Biochemist: The site on this archaeal HicB-like antitoxin combines strands, whose backbone groups can take hydrogen bonds, with a helix that mixes greasy and acidic side chains. How does one nanobody satisfy both?

The target: MGKPKHYLDIVIVKEKLSTGRPVFVAHCTSLGITSQGSTVEDATKNIKEAIDLYLEECPEKVEEVTSESPPTFSFVEV

The starting nanobody: QVQLQESGGGLVQAGESLRLSCAASGGTFSIKVMGWFRQAPGKEREFVASIFWEGGPTYAMDFVKGRFTISRDNSKNTLYLQMNSLKPEDTAVYYCAAGRRNFQTDLARLYDYWGQGTQVTVSS

The predicted pose of the binder on its target:
Amino acid sequence: MGKPKHYLDIVIVKEKLSTGRPVFVAHCTSLGITSQGSTVEDATKNIKEAIDLYLEECPEKVEEVTSESPPTFSFVEV
Amino acid sequence: QVQLQESGGGLVQAGESLRLSCAASGGTFSIKVMGWFRQAPGKEREFVASIFWEGGPTYAMDFVKGRFTISRDNSKNTLYLQMNSLKPEDTAVYYCAAGRRNFQTDLARLYDYWGQGTQVTVSS
């Protein structure tokens, strides 16, 4: 077995800035962290940085909020 | 260097409202996020609410949800906290904070700049 892997789920949604410009907002609900960027890649990079800094400051959160397997997401039409 | 100055604190009765202001000056183009923290006597500083400087969603703690509204005015480089339905437990020194990274968090250590605070006292 290799080293244990830890997974956190994030959700990225497209929103608008107050100027009307589009922006991508990433949410990590488990840690109460939100980031944004002009692209999905930028939003992802920013939230990874925030998660890393948070877990460095609060290492006890790793076991509280992460999974050893990637979560499954599903959608239903209404 | 970014400097933050809070104002608008004071003594009010329970149920009343206050609006806090935080004027930002110096190097403000580097600010990505701003927020409010508070510290009651004998307690740790706690997160209240934050907002992305360029817009986007806001974030607020459950204990103030529905009562406090964070907002900003970019033309004045000013952050606001509208506090309605104030309670004695809201009594604290309120601090303005700003961060250079493009994320919102409740960890005070991750904010780069701080004001000196403004006292809010809510009497019964």

Structural biologist: Its CDR2 lies against the strands, while CDR3 pairs with the backbone of the target's Thr34 and Gln36 and covers the helix from Glu49 to Glu57. Numbering is sequential along each chain, with no antibody scheme. All structures and binding outcomes here are computed, with no experimental backing.

Biochemist: Should the nanobody mutation Q104D be avoided?

Structural biologist: Yes, predicted binding drops sharply. The binder's Gln104 makes a backbone hydrogen bond with the target's Thr34, and with aspartate the complex cannot be modelled reliably. An acid may be poorly tolerated against an already acidic surface.

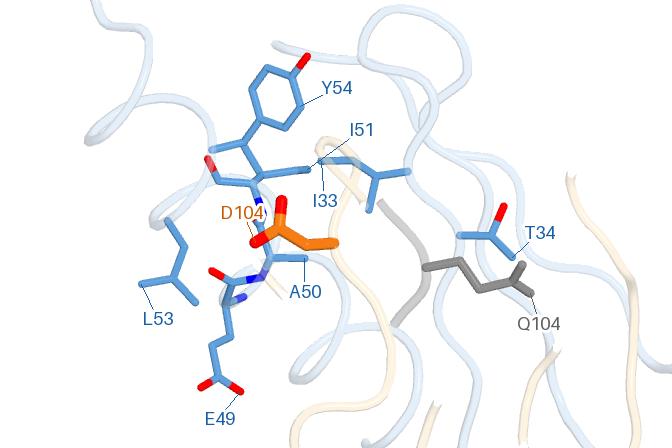
Q104D laid onto the parent's pose near Thr34, Glu49 and Leu53, with the old side chain gray, the new one orange and target residues blue. Here and below, any dashes link polar atoms that lie close in one sampled model; the description keeps to bonds found in a majority of the models.

Biochemist: How would you characterise the outcome of R109E?

Structural biologist: Predicted binding is essentially unchanged. The binder's Arg109 forms a salt bridge with the target's Glu57, and glutamate still rests there despite the like charge. That bridge seems dispensable, but the parent sequence stays.

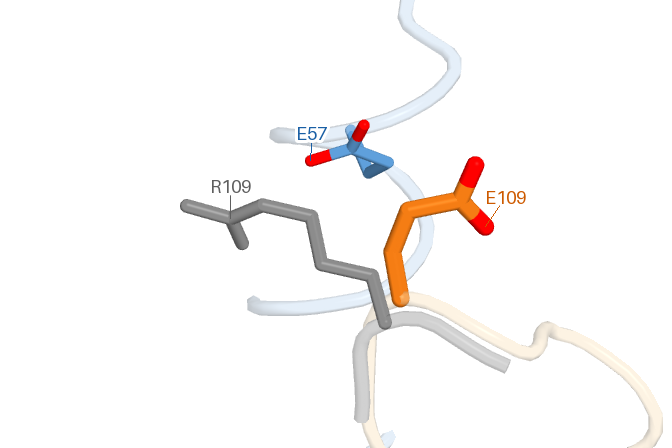
R109E beside the target's Glu57.

Biochemist: What does F52A+G56I do to the interaction?

Structural biologist: It loosens it, in the prediction. The binder's Phe52 covers the target's Thr34, Ser35 and Gln36, whereas alanine only grazes Gln36. Ile56 reaches the target's Glu15, but the pose shifts and other CDR2 contacts disappear. Losing the ring and crowding a glycine position could both matter.

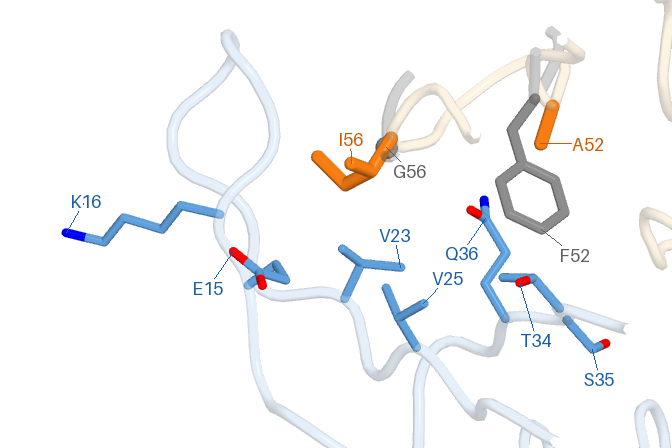
F52A+G56I with target residues including Glu15, Thr34, Ser35 and Gln36.

Biochemist: Is T105E expected to enhance or reduce affinity?

Structural biologist: It is expected to reduce it. The binder's Thr105 just brushes the target's Gly32 and Tyr54, and glutamate leaves the docking uncertain. A longer, charged side chain probably fits badly in this largely nonpolar spot.

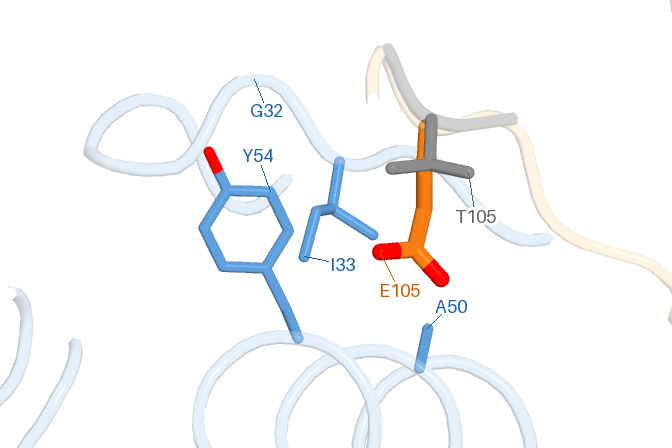
T105E near the target's Gly32, Ile33, Ala50 and Tyr54.

Biochemist: Where does G55R fall: enhancing, reducing or neutral?

Structural biologist: Neutral for predicted affinity. The binder's Gly55 loses its backbone hydrogen bond to the target's Gln36, while its Asn102 gains a bond to that residue. The arginine only skims the target's Leu17 and Ser18, so it seems to find room but little use. The parent sequence is kept.

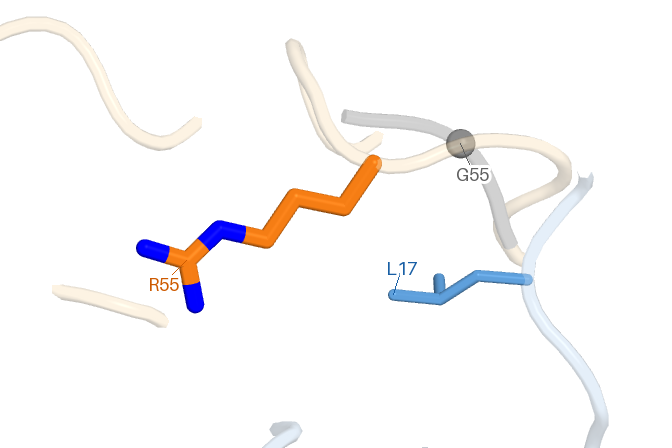
G55R near the target's Leu17, with the old binder laid onto the new pose.

Biochemist: Is L110W one to avoid?

Structural biologist: Yes, modelled binding falls. The binder's Leu110 sits against the target's Leu53, a good hydrophobic match. Tryptophan yields no dependable pose, perhaps because its ring is too bulky to lie against the helix.

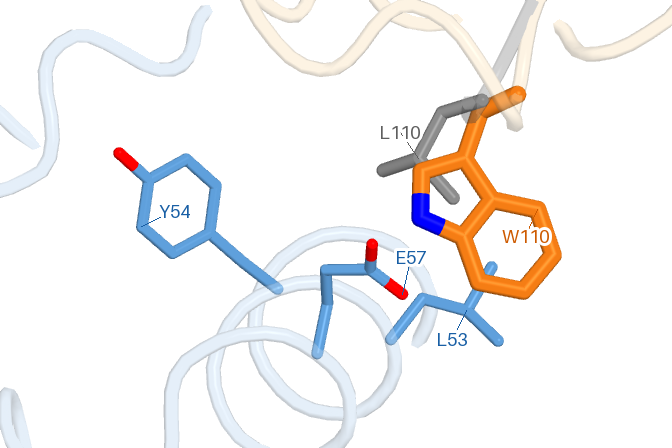
L110W beside the target's Leu53, Tyr54 and Glu57.

Biochemist: What is the binding outcome of R101H?

Structural biologist: Impaired binding, as computed. The binder's Arg101 forms a salt bridge with the target's Glu49 and leans on Leu53. Histidine is shorter and mostly uncharged, so it probably cannot do both jobs, and no clear pose emerges.

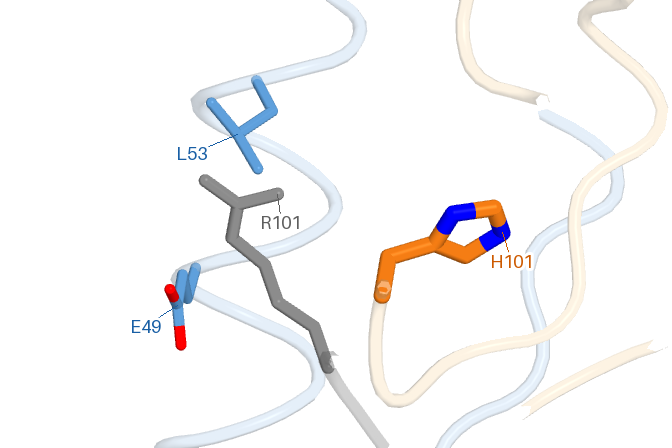
R101H with the target's Glu49 and Leu53.

Biochemist: How does N102H+L107I affect the interaction?

Structural biologist: It is predicted to loosen it. The binder's Asn102 hydrogen-bonds to the backbone of the target's Gln36, and its Leu107 nestles against the target's Tyr54, Glu57 and Cys58. The double mutant has no trustworthy placement. Either a ring at 102 or earlier branching at 107 might disturb the fit.

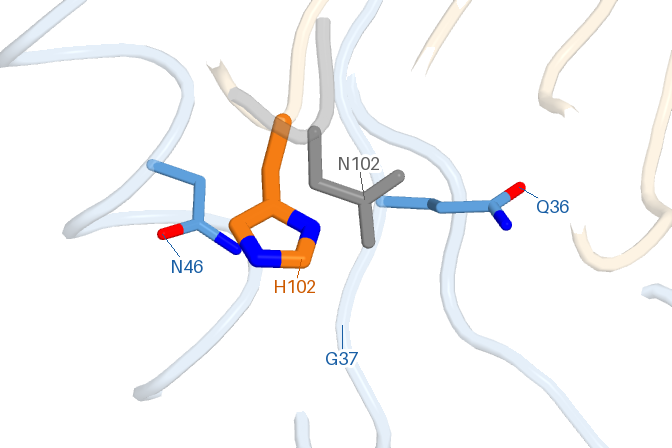
N102H near the target's Gln36, Gly37 and Asn46.

Biochemist: Should we expect R101Y to raise or lower affinity?

Structural biologist: Expect it to lower affinity. Tyrosine could in principle touch the target's Leu53, but it cannot replace the salt bridge to Glu49, and the pose is again unresolved. Together with histidine, this suggests the position wants arginine's charge and flexible reach.

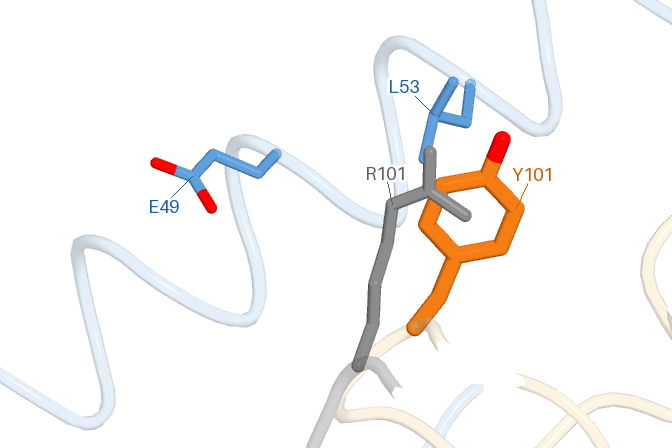
R101Y with the target's Glu49 and Leu53.

Biochemist: How would you categorise Y59H?

Structural biologist: Affinity-neutral in the model. The binder's Tyr59 lies against the target's Gly32, which the smaller histidine hardly reaches, while the binder's Arg101 adds packing with Glu49. The Gly32 contact appears to matter little, and the parent sequence stands.

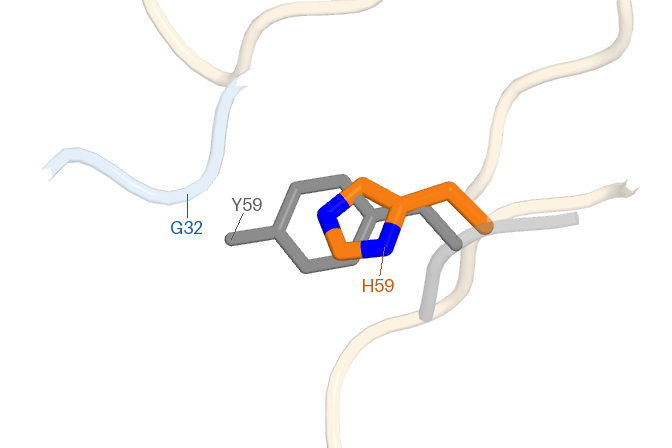
Y59H beside the target's Gly32.

Biochemist: Should G55V+R109V be avoided?

Structural biologist: No, it boosts predicted binding, and this design becomes the parent sequence. The binder's Val109 still rests on the target's Glu57, without the salt bridge. Val55 gives up glycine's bond to Gln36 and only grazes the target's Arg21. Elsewhere, the binder's Asn102 gains a hydrogen bond to Gln36 and its Tyr59 leaves Gly32. These contacts do not clearly explain the gain, and neither valine can be credited alone.

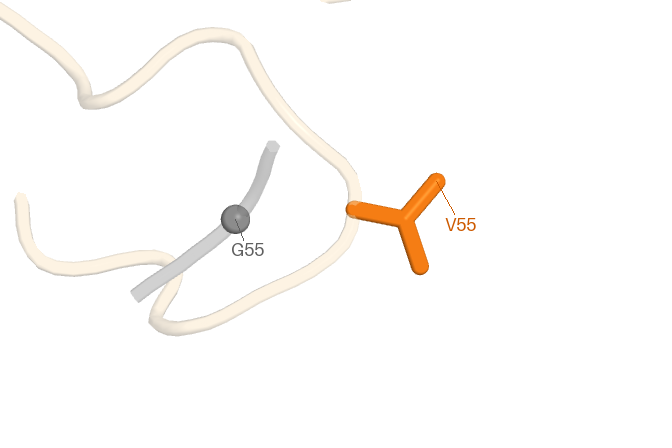
G55V, with the old binder laid onto the new pose and no target residue close enough to draw.

Biochemist: How would you describe binding with F52I+Y59R?

Structural biologist: Impaired, by prediction. The binder's Ile52 touches the same three target residues as phenylalanine. In the new parent sequence, Tyr59 hydrogen-bonds to the target's Glu15 and lies against Glu15 and Val25; arginine trades these for packing and a hydrogen bond at the backbone of Gly32. CDR3 even gains contacts, so the cause is unclear, though losing either aromatic ring may cost something.

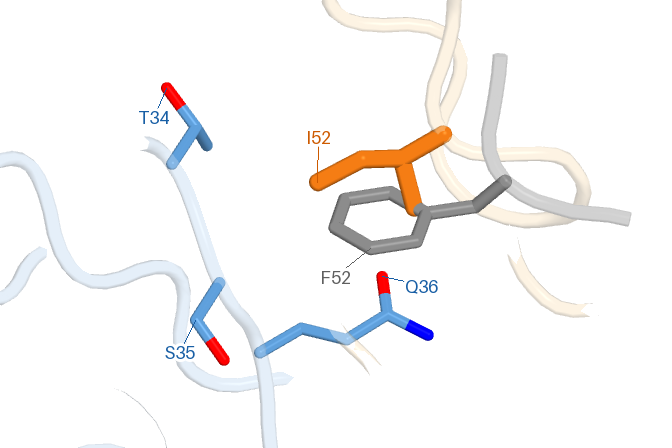
F52I against the target's Thr34, Ser35 and Gln36.

Biochemist: What does Q104Y do to the interaction?

Structural biologist: It tightens the modelled interaction, and joins both valines in the parent sequence. The binder's Tyr104 keeps the backbone hydrogen bond with the target's Thr34 and adds packing against that residue. The binder's Phe103 now also meets Glu49, and its Thr105 settles against Ile33 and Tyr54. Unlike aspartate, tyrosine offers a broad, uncharged surface, which may seat the whole loop more snugly.

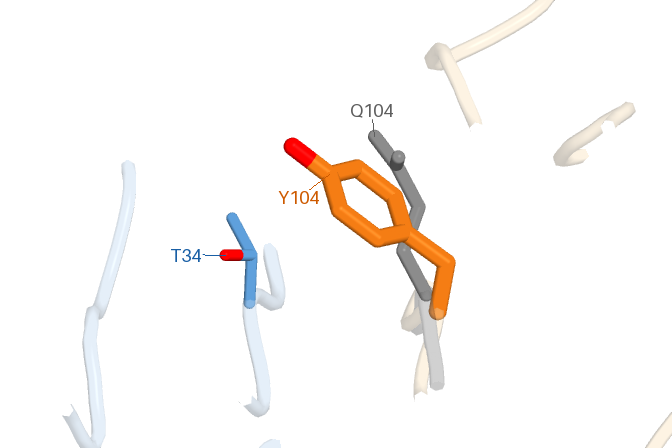
Q104Y beside the target's Thr34.

Biochemist: Is P57T+T105S expected to enhance or reduce affinity?

Structural biologist: It is expected to reduce it greatly. The binder's Pro57 rests on the target's Val25, and its Thr105 on Ile33 and Tyr54. With both replaced, the binder cannot be placed with any certainty. One mutation removes a rigid ring and the other a methyl group, and this design alone cannot divide the blame.

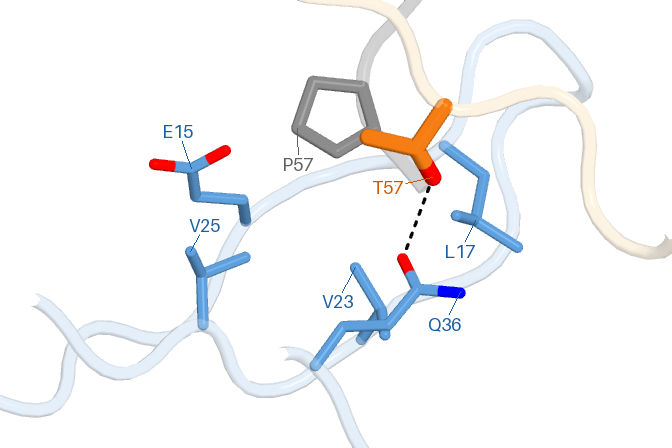
P57T near the target's Glu15, Leu17, Val25 and Gln36.

Biochemist: Which category does T105S fall into by itself?

Structural biologist: Affinity-reducing in the prediction, though less so than the pair, which suggests P57T adds its own penalty. Serine still touches the target's Ile33 and Tyr54, but the binder's Arg101 and Phe103 lose their packing with Leu53. Threonine's methyl may help position the loop. With glutamate also disfavored, a small, branched residue seems to suit this spot.

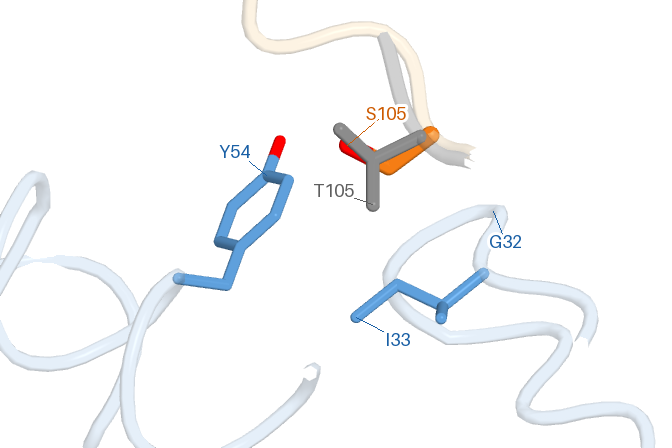
T105S near the target's Gly32, Ile33 and Tyr54.

Biochemist: Should Y104Q+V109R be avoided?

Structural biologist: Yes, predicted binding drops steeply. The binder's Arg109 restores the salt bridge with the target's Glu57, and Gln104 keeps the backbone bond to Thr34. However, the packing with Thr34 vanishes, along with the contacts that Phe103 and Thr105 gained beside tyrosine. Losing that ring probably accounts for part of the fall, and the salt bridge does not make up for it.

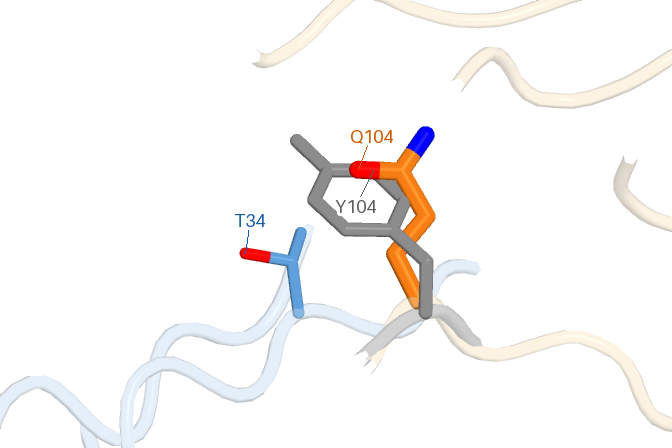
Y104Q beside the target's Thr34.

Biochemist: Which design comes out best overall?

Structural biologist: The one carrying G55V+Q104Y+R109V. Its predicted binding is far better than the start's, although the modelled interface is only moderately confident. In this complex, Val55 makes the backbone hydrogen bond to the target's Gln36 that glycine originally made.

Its sequence: QVQLQESGGGLVQAGESLRLSCAASGGTFSIKVMGWFRQAPGKEREFVASIFWEVGPTYAMDFVKGRFTISRDNSKNTLYLQMNSLKPEDTAVYYCAAGRRNFYTDLAVLYDYWGQGTQVTVSS

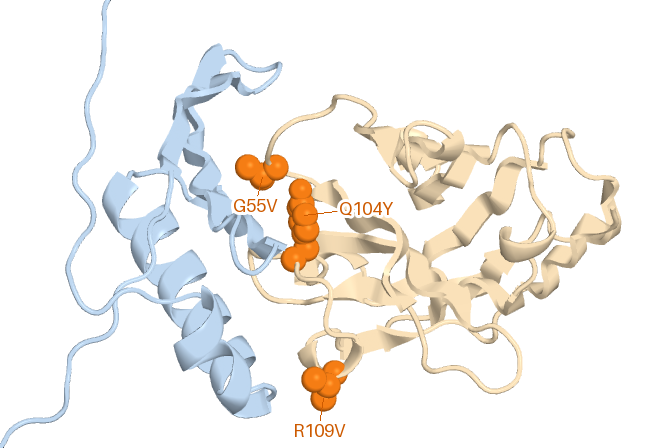
The whole final complex, with the target pale blue, the binder pale orange and side chains that differ from the start as orange spheres.

Biochemist: So what does this target want from a binder?

Structural biologist: The predictions favor a CDR3 that pairs with the strand backbone and covers the helix with well-fitted side chains. On the strand, the binder's Asn102 bonds to Gln36, and an aromatic Tyr104 bonds to and covers Thr34. Toward the helix, the binder's Arg101 supplies a long, positive partner for Glu49, Phe103 and Leu110 cover Leu53, and Thr105, Asp106 and Leu107 gather around Tyr54. In CDR2, the best design keeps Phe52 and Pro57 against the strands.

The binder's positions 55 and 109 are more forgiving: valines are favored as a pair, and the target's Glu57 needs no countercharge. The predictions disfavor aspartate at 104, glutamate or serine at 105, histidine or tyrosine at 101, and tryptophan at 110. Replacements at 52, 57, 102 and 107 appear only in disfavored pairs, so their individual costs are less certain.